The surface this antibody Fv covers on small ribosomal subunit protein uS10 from Acinetobacter baumannii is mostly β-strand, with a cluster of basic side chains and a more hydrophobic stretch near the C-terminus. The structures and binding outcomes here are all predictions, with no experimental measurements behind them.

Target: MSNQRIRIRLKSFDHRLIDQSAQEIVETAKRTGAQVCGPIPMPTRIERFNVLTSPHVNKDARDQYEIRTYKRLIDIVQPTDKTVDALMKLDLAAGVDVQIALG

Starting Fv: VH: QVQLQQSGPRLVRPSQTLSLTCAISGDSVSALFTSWSWIRQSPSRGLEWLGRTQYRGRWKNYYAVSVKSRITVNPDTSRNQFTLQLNSVTPEDTALYYCARSSSYVTFISDFDYWGQGTLVTVSS VL: QSALTQPASVSGSPGQSITISCTGTSSDGVDLDEVSWYQQHPDKAPKVLLYDVSKRASGVSSRFSGSKSGNTASLTISGLQAEDQADYHCSSSAMGNRFVFGGGTKLTVL

Predicted complex (target, then binder):
């Protein structure tokens, strides 16, 4: 068997959900005997915008809004057939996007 | 060599269901780390990703917000194909429809590396 | 409005370099680290040129290069040739396991 890796990238607007999902993946992989690297935080995409306020201006007040997209990378090293089966059966929270790559 | 062959009607009446089929050779619709999408193209909207089906231990489907109330993409493992069903069509659904494959081998690539030949579908009375 | 905005057209003379922009908005969770670029000649399906912003697909000339800065990804074609006349599309992933294309850019070689 080659030294295959399963790479899992998570994305979410909610840092609590992404960290919970990352932990579930790590624990699942470890139970099957695979080695796990991560979860590694990848650069967060932050987009900021201002909302115009009423005419009576509070000089210290600003309505700033931002959207954050959190990303995590998990490398699963030396996955077994049990590792793949367990990961495929895992139900992750709604609101977390999961991408899986081989190698 | 992966090839995608499309079939289906070229004329559909408003309010009916548009159905297209994409037959796959050189790969499996159930292959892990692949995704099977429908994309359409019109002069007014350009390219528009409609949705996909993918097997990741179970079948998972994802759809564009603009069509998600009307669209279904179904795999058929016994015939190694996947279908588009778009309900309640209007003339605005007139477009050139493509099926396409994407893969996430080695990197998290979301590009479409193989495309069907395209099917021009006209929706008119 | 499109989640990825491209200019409708660009033009250049043979031998020049041209750049096509692709600007994303945050409302759809578009990830400009995952931008791909496609070339489409008339009556043909799109063909991938670049993925992951700057990586060239197999068999694609080094005249095609990609970059990003802030919320804008760019495709640059150097040494412009007549056969480069085509439509160019950017694309990226979006949150909710979705995918989006830009509106497309028609390149005219003068």

Numbering is sequential along each chain. Antibody residues are marked VH or VL, and all others are the target's. VH lies over Ile100, Ala101 and Leu102, while acidic VL side chains meet Arg9, Lys11 and Lys71. Each mutant is built on and compared with the current lead, initially the starting Fv.

The first mutant has glutamate in place of VH Tyr105, a CDR-H3 residue resting against Leu102. The swap is predicted to be tolerated, without benefit, so the lead stays. Glutamate only grazes Leu102, and VH Val106 loses its backbone hydrogen bond to that residue, suggesting that neither contact is essential.

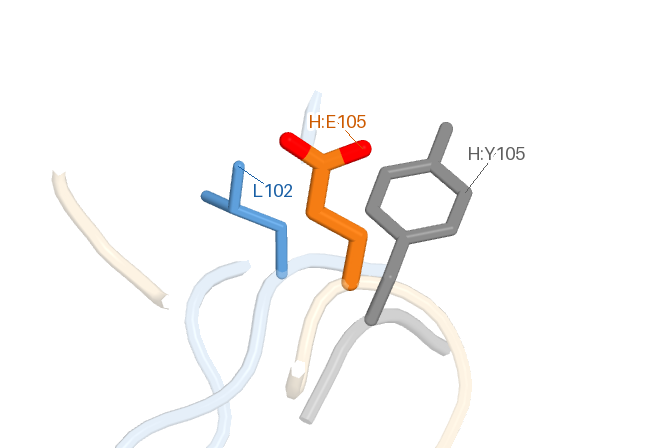
Glutamate in place of VH Tyr105 beside Leu102, with the old side chain gray, the new one orange and the target blue. In every panel, a dashed line is a polar contact in that particular model; the text goes by what most predictions agree on, which may be fewer bonds.

Next comes tyrosine in place of VL Leu32, which scarcely reaches Arg45 from CDR-L1. Predicted binding is stronger, and this becomes the current lead. The tyrosine lies against Arg45, probably because an aromatic ring offers arginine's flat, charged group a better partner than leucine does.

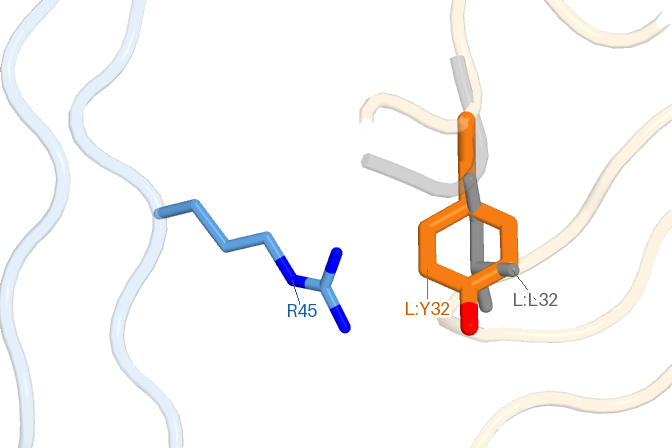
Tyrosine in place of VL Leu32, with target Arg45.

A double mutant puts glutamate in place of VL Ser26, which brushes Glu47, Arg48 and Phe49, and aspartate in place of VL Glu34, which forms salt bridges with Arg9 and Lys11. The pair is predicted to be damaging and is dropped. The pose shifts, VL Glu26 sits near the like-charged Glu47, and VL Asp34 trades the salt bridges for a hydrogen bond to Gln99. Repulsion, the shorter acid's limited reach, or both could be responsible.

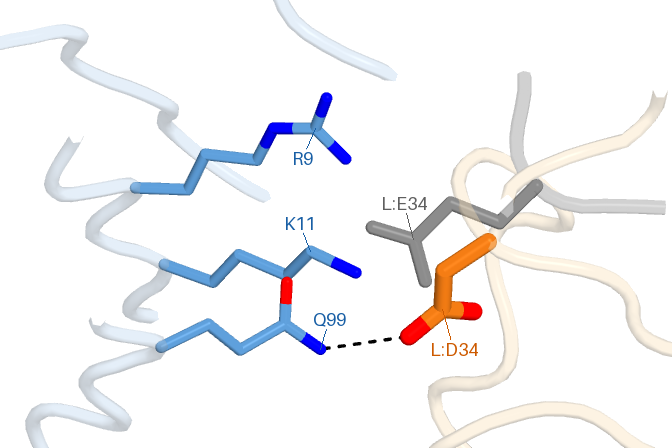
Aspartate in place of VL Glu34, with target Arg9, Lys11 and Gln99.

Now take glycine in place of VH Ser104 with tyrosine in place of VL Ser93. The VH serine contacts Ala101 and hydrogen-bonds to the backbones of Ile100 and Leu102; the VL serine, in CDR-L3, bonds to Lys11. Predicted binding is about the same, and neither swap is kept. VL Tyr93 spreads over Lys11, Asp97 and Gln99 and hydrogen-bonds to Asp97, but VH Gly104 retains only the Leu102 bond, and VL Asp33 loses its salt bridge to Lys71. Gains and losses may cancel.

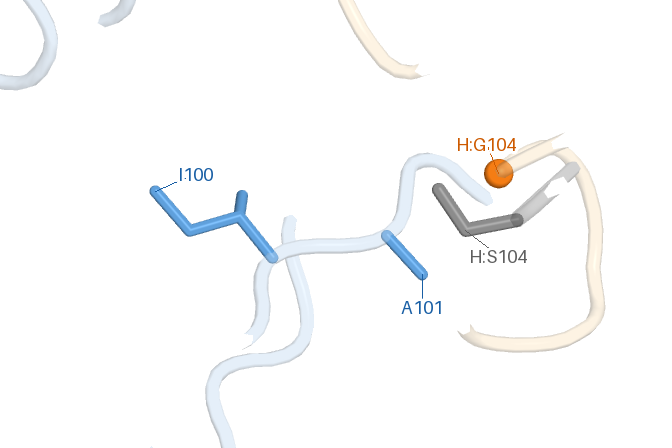
Glycine in place of VH Ser104, with target Ile100 and Ala101.

Tyrosine in place of VL Ser93, the Lys11 partner, is then paired with serine in place of VH Ile109, which lightly touches Gln99. This combination is predicted to be advantageous, and both swaps enter the lead. The tyrosine again covers Lys11, Asp97 and Gln99, and both it and VL Asn97 gain hydrogen bonds to Asp97. VH Ser109 makes no lasting contact. The ring's broader footprint is a plausible explanation, though neither swap is tested alone.

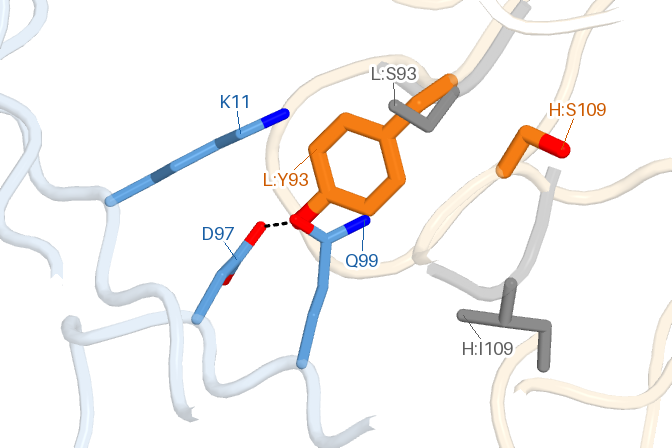
Tyrosine in place of VL Ser93 and serine in place of VH Ile109, with target Lys11, Asp97 and Gln99.

Another mutant has glycine in place of both VH Ala31, a CDR-H1 residue without stable target contact, and VH Ser104, which engages Ile100 through Leu102. Predicted binding hardly moves, leaving the lead unchanged. The serine's contacts with Ile100 and Ala101 disappear, while VH Tyr105 and VH Val106 regain contact with Leu102, perhaps compensating.

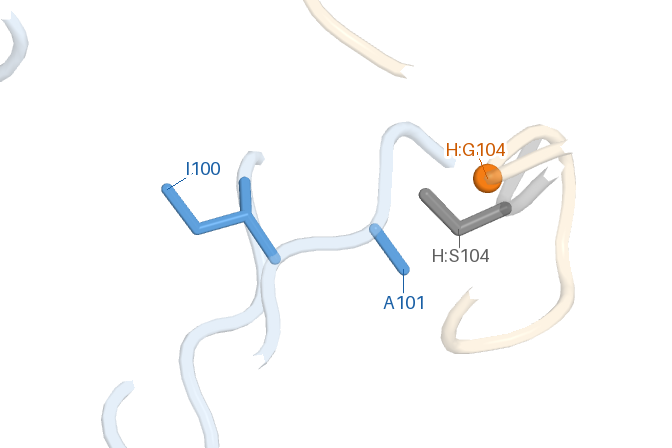
Target Ile100 and Ala101 beside glycine in place of VH Ser104.

Valine in place of VH Tyr105 removes a ring that, in the current lead, only skims Leu102. It is predicted to be tolerated but is not adopted. Valine's contact is just as marginal, which, together with the glutamate result, suggests that this side chain contributes little.

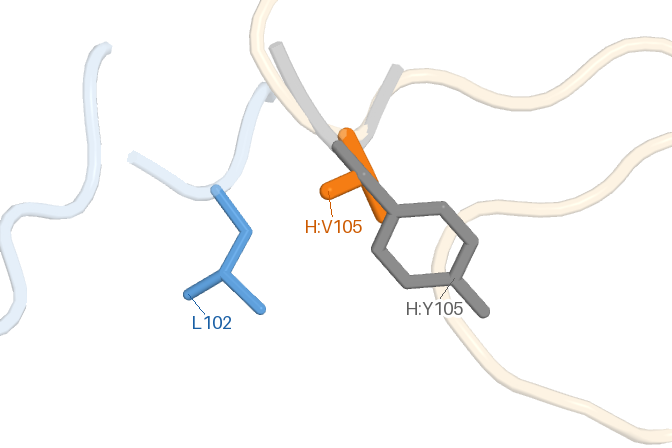
Valine in place of VH Tyr105, with target Leu102.

Glycine in place of VH Ala31, which has no regular partner on the target, is then tried alone. Predicted binding is slightly stronger, enough to make this the current lead. Glycine makes no steady contact either, so the contacts do not explain the gain. Since the same swap brings no gain alongside VH Gly104, losing that serine may carry a small cost.

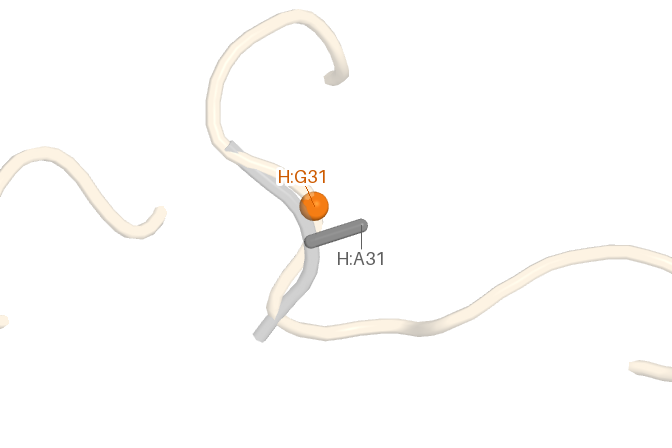
Glycine in place of VH Ala31, with no target residue close enough to draw.

The next mutant combines glycine in place of VH Ser104, still lying along Ile100 through Leu102, with alanine in place of VH Asp111, which has no stable target contact. The prediction is essentially unchanged, and so is the lead. VH Gly104 again keeps only its Leu102 bond, and VH Ala111 finds no partner. New backbone hydrogen bonds, from VH Phe108 to Gln99 and from CDR-L1 to Glu47, may offset the loss.

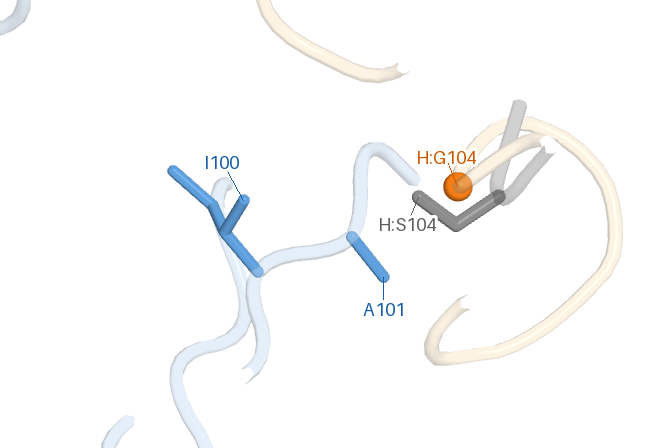
Glycine in place of VH Ser104, shown against target Ile100 and Ala101.

Glutamate in place of VH Tyr105, at the fringe of Leu102, now comes with leucine in place of VL Tyr32, which lies against Arg45. Predicted binding is weaker, and the lead stands. VH Glu105 remains peripheral, while VL Leu32 hardly reaches Arg45. Because glutamate is tolerated in the starting Fv, suspicion falls on the missing VL ring.

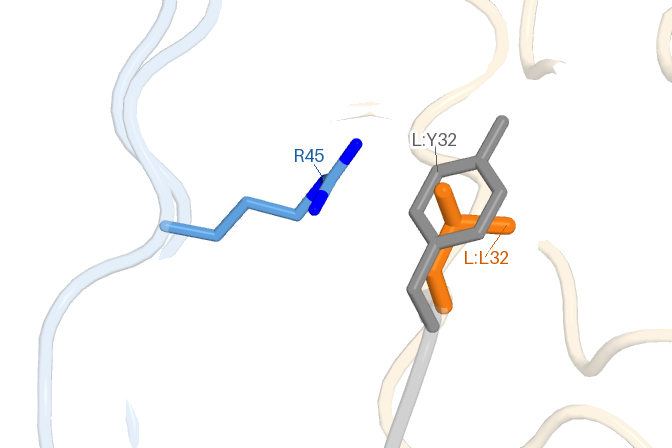
Leucine in place of VL Tyr32, with target Arg45.

Leucine in place of VL Tyr32 by itself changes only the side chain resting on Arg45. It is predicted to be damaging, so tyrosine stays. The Arg45 contact fades, and VH Phe33 loses Ile100 and Ala101. With the swap now isolated in both directions, an aromatic partner for Arg45 looks like a consistent preference.

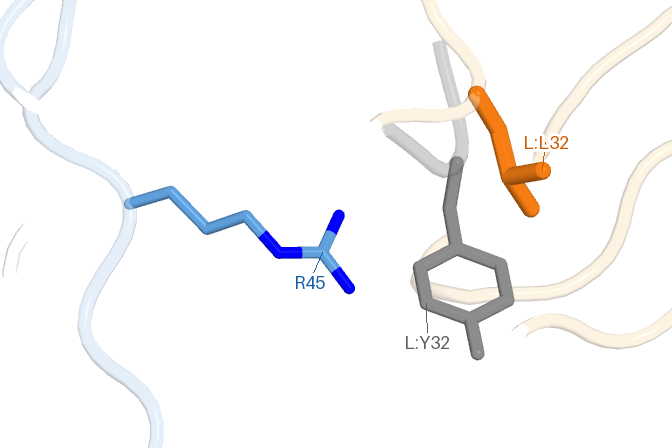
Target Arg45 beside leucine in place of VL Tyr32.

Within CDR-H3, valine in place of VH Tyr105 is combined with glycine in place of VH Thr107. Both old residues graze Leu102, and the threonine also brushes Ala101. The pair is predicted to be slightly advantageous and becomes the current lead. VH Val105 stays marginal, but VH Gly107 forms a backbone-to-backbone hydrogen bond with Leu102. As valine alone is neutral in an earlier lead, glycine is the likelier contributor, perhaps by letting the loop settle against the strand.

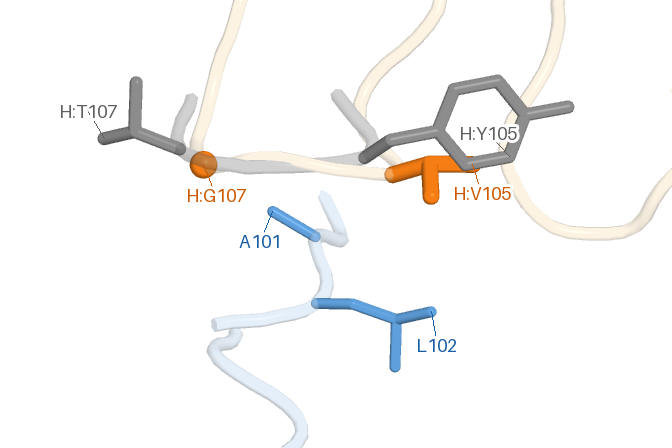
Glycine in place of VH Thr107 and valine in place of VH Tyr105, with target Ala101 and Leu102.

Leucine in place of VH Gly107 adds a side chain where the backbone bonds to Leu102. Predicted binding is far weaker, and glycine is retained. Although leucine contacts Arg9, Gln99 and Ala101, the Leu102 bond goes, as do the hydrogen bonds from VH Ser104 to Ile100 and Leu102. Its bulk probably pries the loop off the strand, at a cost the added packing cannot repay.

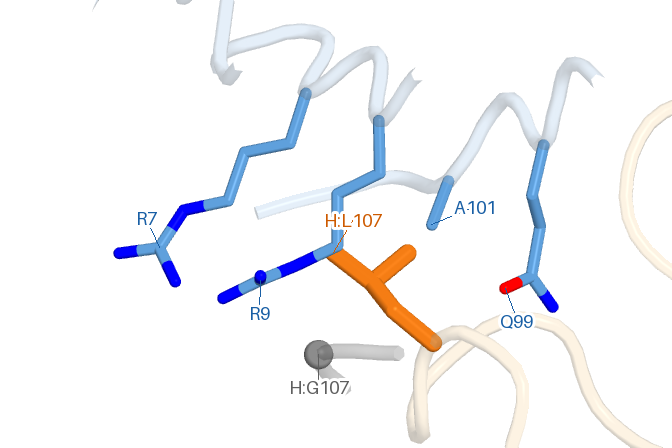
Leucine in place of VH Gly107, with the old binder laid onto the new pose near target Arg7, Arg9, Gln99 and Ala101.

Another pairing puts serine in place of VH Arg58, which forms a salt bridge from CDR-H2 to Asp91, and leucine in place of VL Tyr93, which covers Lys11, Asp97 and Gln99. This is predicted to be severely damaging, and neither swap is kept. VH Ser58 has no lasting contact, VL Leu93 touches only Gln99, and VL Tyr32 comes off Arg45. Losing polar anchors on both chains is the likely cause, but their shares cannot be separated.

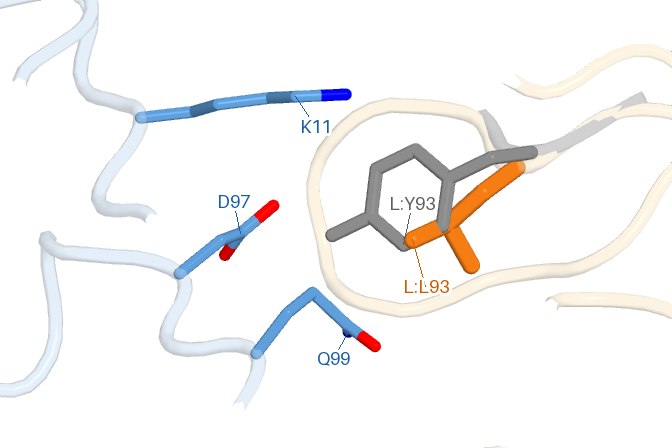
Leucine in place of VL Tyr93, with target Lys11, Asp97 and Gln99.

The best design overall carries glycine in place of VH Ala31 and VH Thr107, valine in place of VH Tyr105, serine in place of VH Ile109, and tyrosine in place of VL Leu32 and VL Ser93. Its predicted binding is far stronger than that of the starting Fv, and its interface is modelled with confidence.

Final Fv: VH: QVQLQQSGPRLVRPSQTLSLTCAISGDSVSGLFTSWSWIRQSPSRGLEWLGRTQYRGRWKNYYAVSVKSRITVNPDTSRNQFTLQLNSVTPEDTALYYCARSSSVVGFSSDFDYWGQGTLVTVSS VL: QSALTQPASVSGSPGQSITISCTGTSSDGVDYDEVSWYQQHPDKAPKVLLYDVSKRASGVSSRFSGSKSGNTASLTISGLQAEDQADYHCSSYAMGNRFVFGGGTKLTVL

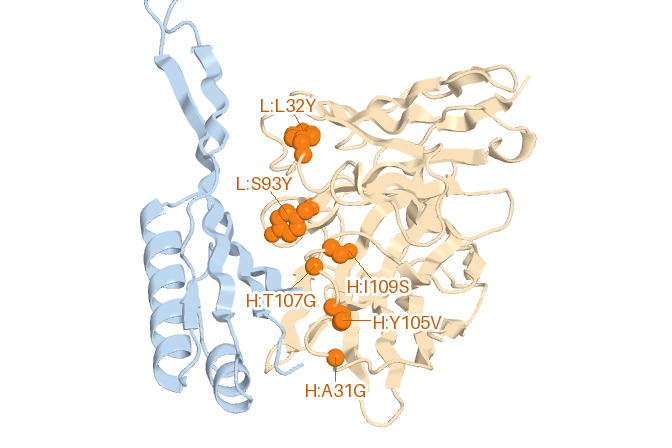
The whole final complex, with the target pale blue, the binder pale orange and side chains that differ from the start as orange spheres.

For this target, the predictions favor a CDR-H3 that hydrogen-bonds closely to the backbone of Ile100 and Leu102, with glycine at VH 107 and, less decisively, serine at VH 104. VH Phe33 and VH Phe108 supply the surrounding packing, although neither is varied here. VH 105 accepts aromatic, acidic or small hydrophobic side chains.

On VL, the best-supported preference is tyrosine at position 32, against Arg45. The favored designs also have tyrosine at VL 93 reaching Asp97, acids at VL 31, 33 and 34 facing the Arg9, Lys11 and Lys71 cluster, and arginine at VH 58 opposite Asp91, though that evidence comes from contacts and paired swaps. The predictions argue against leucine at VL 32 and a bulky side chain at VH 107. More tentatively, they discourage placing an acid beside Glu47, shortening VL Glu34, or removing the polar partners of Asp91 and Asp97.